Interviewer: The target is a peroxiredoxin from the Terrabacteria group, with this sequence: MSDQSLHELPPDLPAPEDDGAADGLEGRAVPAIALESTTGEKVDLATAGQGTLVVYVYPRTGTPGQPLPPGWQQAPGAFGCTAENCAFRDHARQLAEVGARVLGVSAQPLGEQLEFAAREQMPYPLLNDSRLALAETLALPTFEIAGMRLYRRLTFVAHRGKIERVFYPVFPPDEHPRDVVAWLAERKLR

The starting minibinder is: GFEDYSEEEIERLLRRLKPRMDAEDQEEADEFFARYKRARNNGDEREIRLLLAILAGFFRNFGQ

Predicted structure:
């Protein structure tokens, strides 16, 4: 697969299994954690979560022309961060139409997120959690690969300061933002 | 933006802000600045614009 771009999902990626790691998240308060971001704004999740907020948590975006970490394509749920981020970007208007703000979160180094956001023209902040503050406070699932501890792919929807819905595991990552838009559209009708 | 800053002005700003960064952020910022210098030496205009955007992100996060 030497010609495969980061925007395309390889065939036969291993699907992550639901290990139950997110079972306790619905109903929890959004923590008062302020994170650095790709826009330079420090974003407090509790404040942002007073409205309707989509927070998607992803392992690590790759850089074109750089090798992937060893074992990346074989680690369930690891591949697809570029596809997921770009698909959320491409659904940003639909999310706004259903009343939601969207933010991405990763534990990758800040400079990698800054590079990604500039290259892919991300229109909203990507938040940096290289200190794993969300793992500490919400027990979000992580995995280790190539000397890094990274988040497993997960999305939560917050409203009025509480986590209202959790999507976990997330697969495939490029189709996931459509599912989030659909869930929010149905919620709005209720 | 920083597109009007000389290479020397960018370097001075980075040196001033680095004490506000942890070691990992400092190492990243230094590497991106080294890439910026190489891009300027090579005349790679697209790479220059990308690297200025990245460095500006560091400056916004640590200069406020």

Designer: All the structures and binding effects here are computed rather than measured.

Interviewer: Suppose we introduce N61Q into the binder. What happens to binding?

Designer: Predicted binding falls sharply. N61, in the binder's third helix, rests against the target's E36 and G40 and hydrogen-bonds to the backbone of S37. Glutamine offers the same amide one carbon farther out, yet the variant has no reliable docked position. The target's loop probably needs that amide at asparagine's shorter reach.

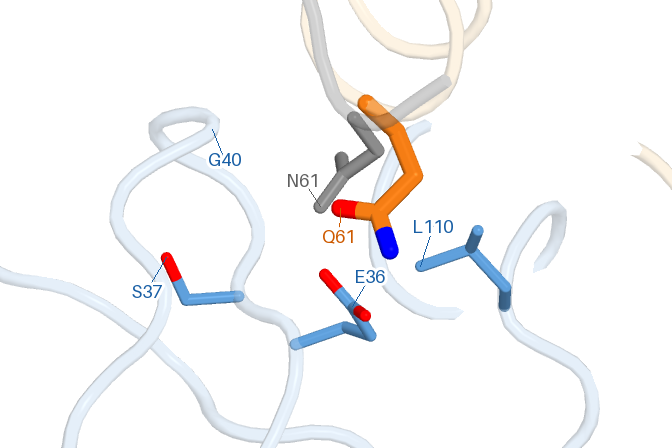
N61Q beside target E36, S37, G40 and L110, with the old side chain gray, the new one orange and the target's residues blue. Only one of the repeated predictions is pictured each time, with dashes for its possible hydrogen bonds; some don't hold up in repeat predictions, and the text doesn't count them.

Interviewer: Should L50E be avoided?

Designer: Yes, predicted binding drops steeply. L50, also in the third helix, lies against the target's R119. Glutamate might seem a natural partner for arginine, but no convincing complex emerges. Losing leucine's nonpolar surface may cost more than a charge pair could repay.

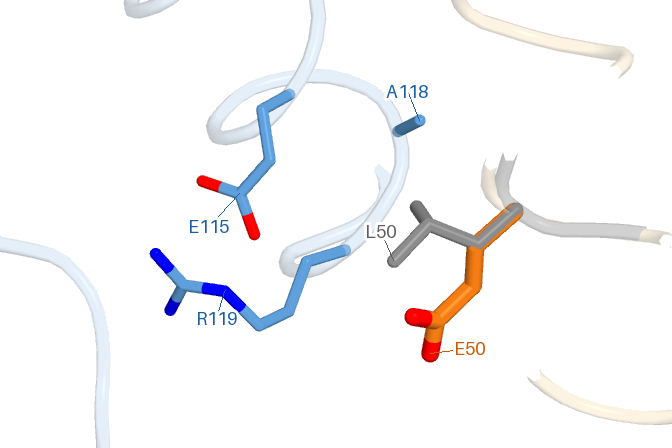
L50E laid onto the parent's pose, near target E115, A118 and R119.

Interviewer: Does N61V hurt binding?

Designer: Yes, it is predicted to bind less well. Valine touches the target's E36 and L110, but its side chain cannot hydrogen-bond, and the links to S37 and G40 disappear. Elsewhere, binder R60 gains a hydrogen bond to the target's T38 backbone, while binder F58 loses touch with L110. Together with the glutamine result, this suggests position 61 needs both polarity and the proper length.

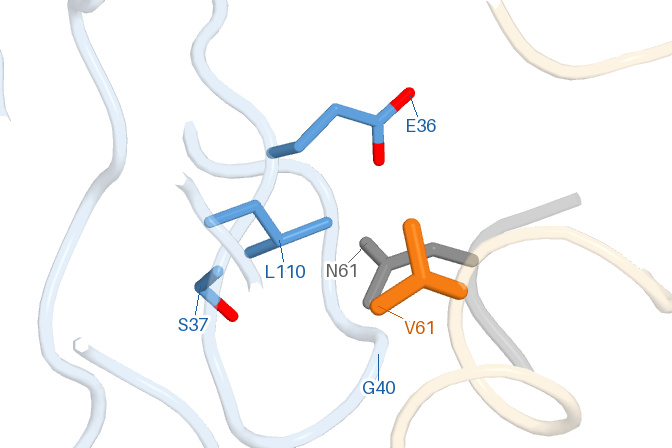
N61V with target E36, S37, G40 and L110.

Interviewer: What happens to binding with I54M?

Designer: It decreases greatly in the prediction. I54, in the third helix, sits against L114 and E115 on a target helix. Methionine is also nonpolar, but it is longer and more flexible, and the variant cannot be placed with confidence. Shape seems to matter here as well as hydrophobicity.

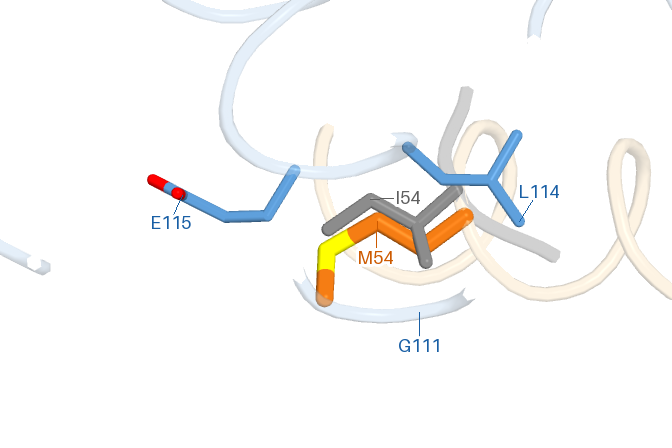
I54M with target G111, L114 and E115.

Interviewer: Should we steer clear of D22P?

Designer: No, it boosts predicted binding. D22 lies in a binder loop and has no consistent contact with the target, and proline only grazes the target's R131. So light a touch hardly explains the gain, though proline may stiffen the loop leading into the second helix. The D22P variant becomes the parent sequence.

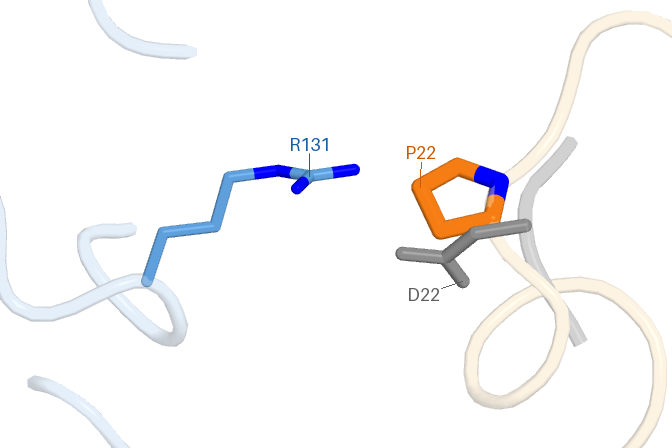
D22P with target R131.

Interviewer: Does D25E weaken binding?

Designer: Yes, the predicted loss is large. D25, in the second helix, only brushes the target's L110, but with glutamate the binder has no dependable docking arrangement. The charge is the same, so the extra length may be the trouble, although the old contact says little about why.

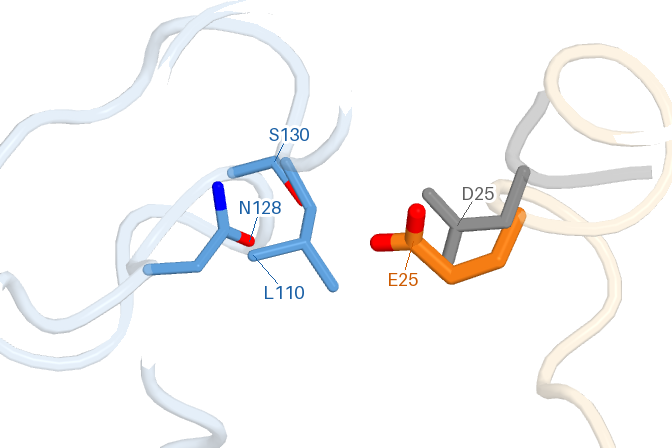
D25E with target L110, N128 and S130.

Interviewer: Say we introduce L50K. How does binding respond?

Designer: Computed binding decreases sharply. In the current parent, L50 lightly touches the target's E115, A118 and R119. Lysine forms a salt bridge with E115, and the variant still fares far worse. With both charges now doing badly, I infer that this spot prefers an uncharged side chain.

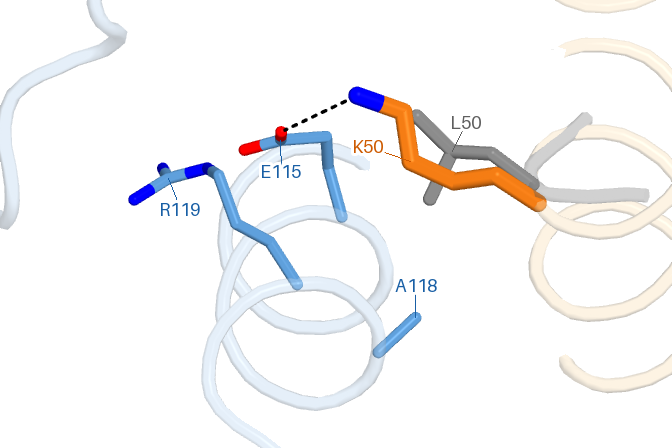
L50K with target E115, A118 and R119.

Interviewer: Is F58I one to avoid?

Designer: Yes, modelled binding drops a long way. F58 extends from the third helix to cover the target's L110, G111 and L114. With isoleucine, no trustworthy complex is found. Glycine has no side chain, so G111 leaves a shallow surface that a broad ring can probably cover better than a smaller, branched group.

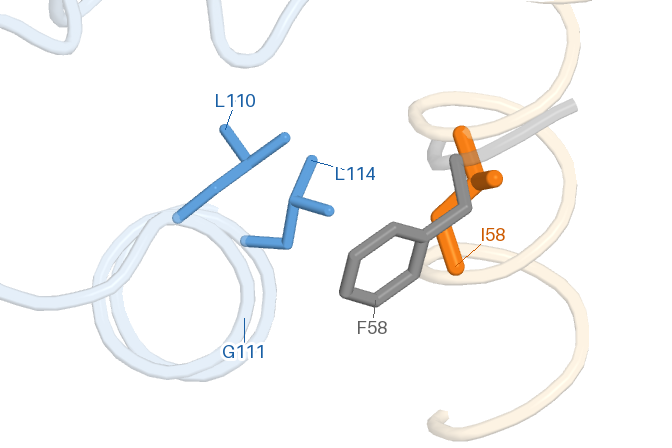
F58I laid onto the parent's pose, near target L110, G111 and L114.

Interviewer: Does R35Q harm binding?

Designer: No, predicted binding is essentially unchanged. Neither arginine nor glutamine at this second-helix position keeps a lasting contact with the target, which probably explains the tolerance. Binder L50 settles against the target's A118, with no clear benefit. The parent sequence keeps R35.

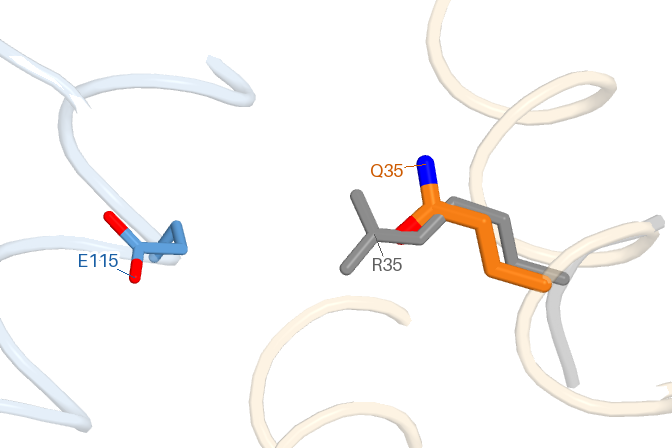
R35Q with target E115.

Interviewer: What does F62R do to binding?

Designer: It greatly lowers predicted binding. F62, near the end of the third helix, rests on the target's L110. Arginine puts a flexible, charged group where a ring met a leucine, and the binder's placement becomes uncertain. That nonpolar pairing appears to be an anchor.

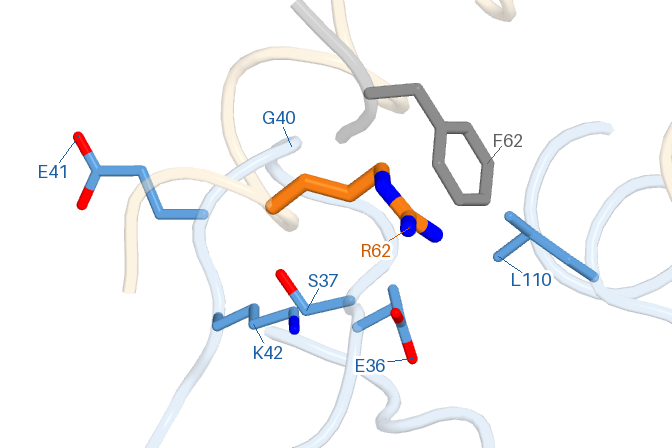
F62R laid onto the parent's pose, near target L110 and the stretch from E36 to K42.

Interviewer: Should E24W be avoided?

Designer: Yes, binding is expected to drop severely. E24, in the second helix, makes only glancing contact with the target's P109. Tryptophan can stack on proline, but this variant yields no credible bound structure. Its bulk or the lost charge could be responsible; the contacts don't settle it.

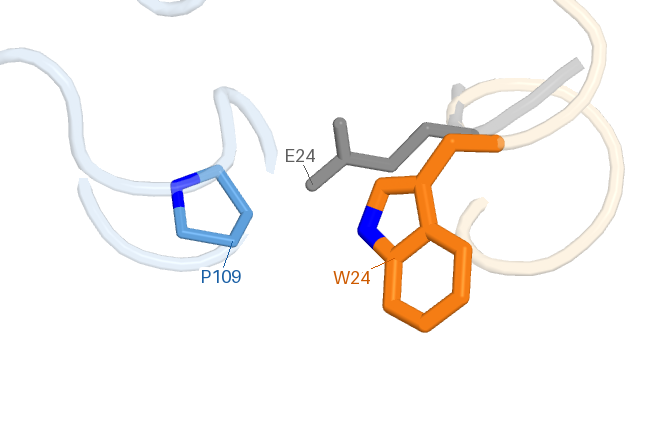
E24W laid onto the parent's pose, near target P109.

Interviewer: Does L50Y hurt binding?

Designer: Yes, badly, according to the prediction. Where leucine lightly touches the target's E115, A118 and R119, tyrosine presses against them and hydrogen-bonds to E115. The added contact doesn't account for the loss. Since glutamate, lysine and tyrosine all do poorly, the position seems to suit a medium-sized, wholly nonpolar side chain.

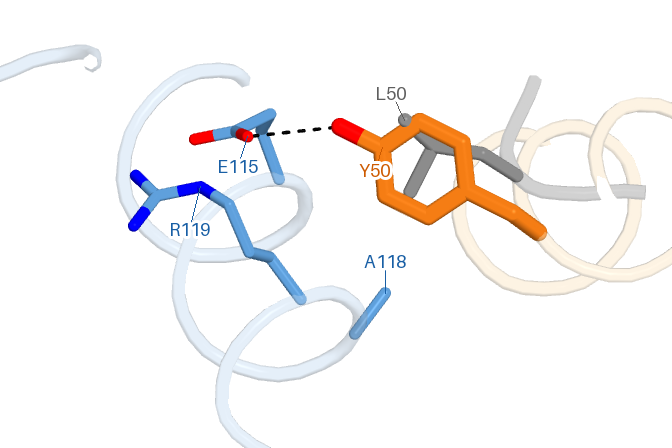
L50Y with target E115, A118 and R119.

Interviewer: Suppose we put in R60F. What happens?

Designer: Predicted binding decreases. Binder R60, in the third helix, hydrogen-bonds to the backbone of the target's T39 and leans on G40. Phenylalanine keeps the G40 contact but has no hydrogen-bond donor in its side chain. The missing bond to that loop is the likely cost.

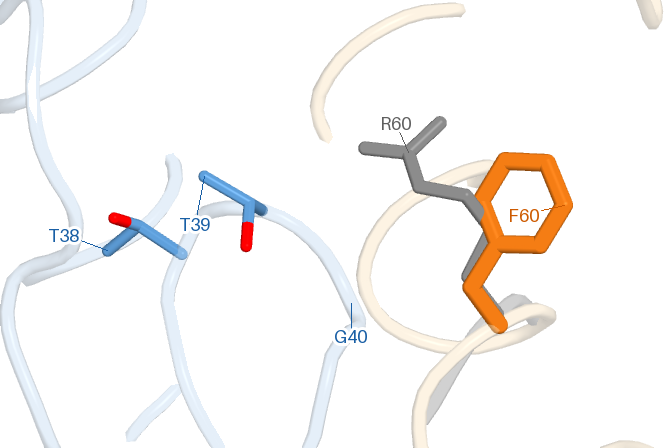
Binder R60F with target T38, T39 and G40.

Interviewer: Should we stay away from I54E?

Designer: Yes, computed binding falls steeply. Isoleucine's contacts with the target's L114 and E115 give way to a complex too uncertain to interpret. Glutamate would place a charge against a leucine and beside another acid, and both are probably unfavorable.

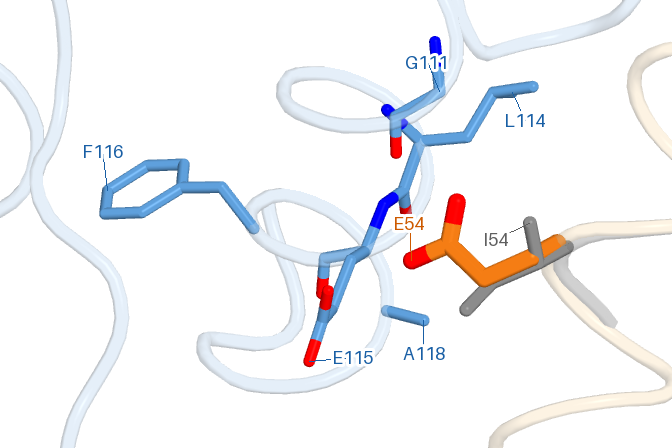
I54E laid onto the parent's pose, near target G111, L114, E115, F116 and A118.

Interviewer: Does I54V hurt binding?

Designer: No, it helps, and the predicted gain is large. Valine keeps isoleucine's branching and its contacts with the target's L114 and E115, with one carbon fewer. Binder F32 now reaches E115 and binder L50 sits firmly on A118 and R119, although binder R60 loses its G40 contact. A shorter side chain may let the helices settle closer, which would also fit the poor showing of the longer methionine and glutamate. The parent sequence is now D22P/I54V.

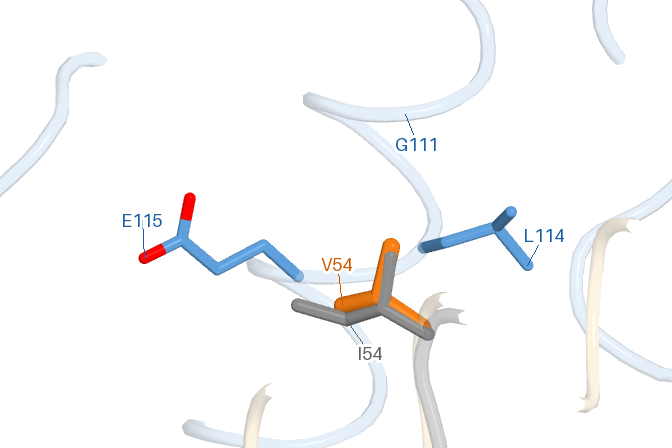
I54V with target G111, L114 and E115.

Interviewer: And if we introduce F58L, what happens to binding?

Designer: It decreases in the prediction. Leucine retains the target's L114 but loses the ring's contacts with L110 and G111. Binder E28 shifts toward E112, giving up its G111 contact and its hydrogen bonds to the L110 and G111 backbone. Binder D25 picks up P109 and a hydrogen bond to the L110 backbone, evidently too little to compensate. As with isoleucine, the smaller side chain seems unable to cover this patch.

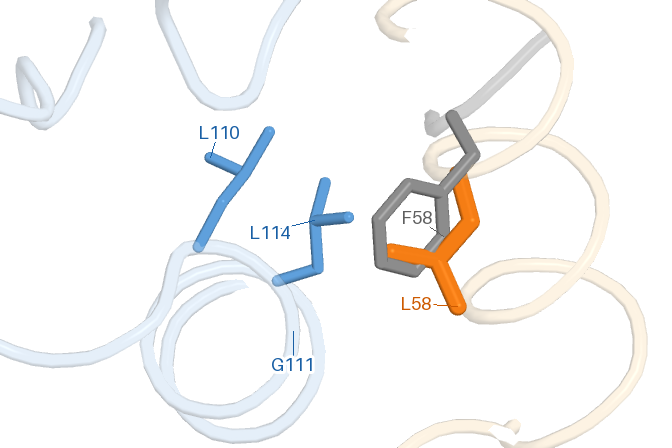
F58L with target L110, G111 and L114.

Interviewer: Should L51Y be avoided?

Designer: No, it improves predicted binding. Neither leucine nor tyrosine at this third-helix position makes sustained contact with the target, and a salt bridge that binder R35 forms with target E115 in the current parent is lost. The contacts don't explain the gain, which might arise within the binder's own fold. The parent sequence becomes D22P/L51Y/I54V.

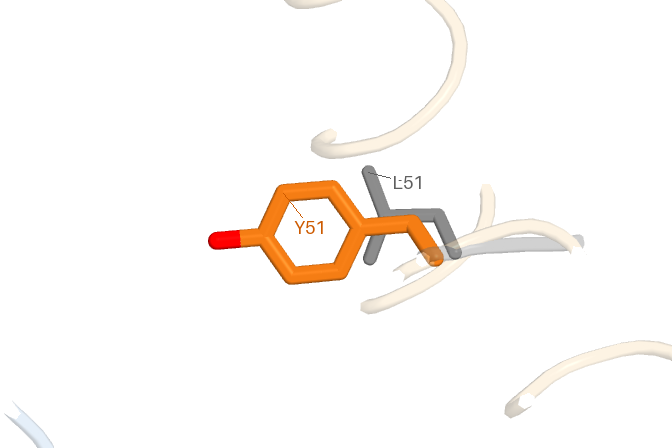
L51Y, with no target residue close enough to be drawn.

Interviewer: Does E28F hurt binding?

Designer: No, predicted binding stays about the same. E28, in the second helix, touches the target's P109 and G111 and hydrogen-bonds to the backbone of L110, G111 and E112, but it sits near E112's like charge. Phenylalanine gives up those bonds, removes the repulsion and lies against P109 and E112.

Binder E24 and D25 also gain contact with P109, and D25 bonds to the L110 backbone. Meanwhile, binder F32 loses G111, L50 loses E115 and F58 loses L110. The gains and losses seem to cancel, and the parent keeps E28.

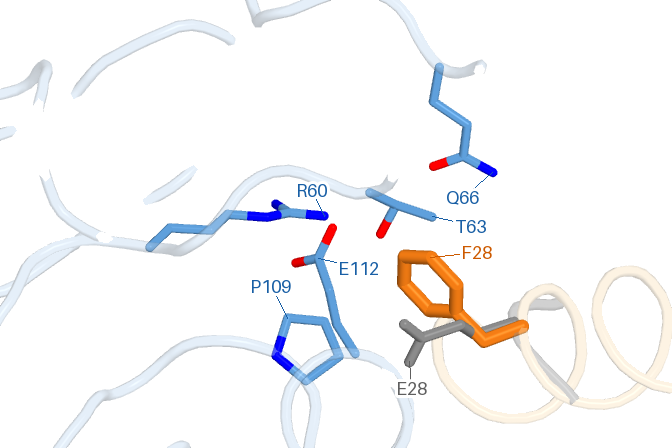
E28F with the old binder laid onto the new pose, near the target's R60, T63, Q66, P109 and E112.

Interviewer: Which design is best overall?

Designer: D22P/L51Y/I54V, which has a confidently modelled interface and is predicted to bind far better than the starting design. Its sequence is: GFEDYSEEEIERLLRRLKPRMPAEDQEEADEFFARYKRARNNGDEREIRLYLAVLAGFFRNFGQ

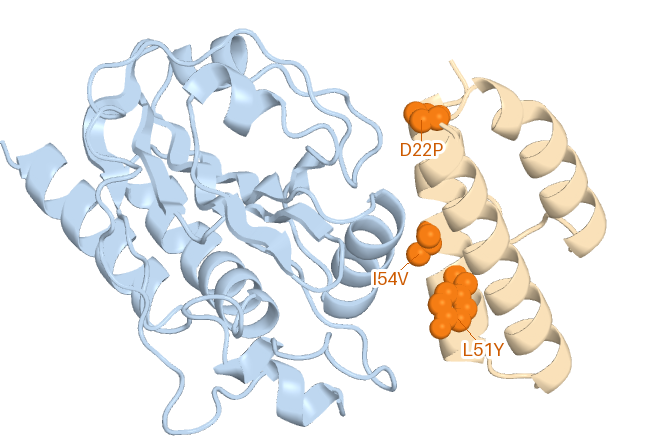
The final complex, with the target pale blue, the binder pale orange and the side chains that differ from the start as orange spheres.

Interviewer: What does this target want from a binder?

Designer: The predictions favor closely fitted nonpolar side chains along the target's stretch from L110 to R119. On the binder, that means phenylalanine at 58 over L110, G111 and L114, phenylalanine at 62 on L110, a small valine at 54 against L114 and E115, and leucine at 50 against E115, A118 and R119. F32 adds contact with G111 and E115, though no variant tests it.

They also favor hydrogen bonds to the target's backbone, from binder N61 to S37 and from binder R60 to T39. Binder E28 bonds to the backbone from L110 to E112, but phenylalanine does about as well there. Outside the main contacts, proline at 22 and tyrosine at 51 help for less certain reasons.

The predictions argue against charge at 50, 54 or 62, tyrosine at 50, longer side chains at 25, 54 or 61, tryptophan at 24, smaller aliphatic residues at 58, and nonpolar replacements at 60 or 61. On this surface, fit appears to count for more than an added salt bridge or hydrogen bond.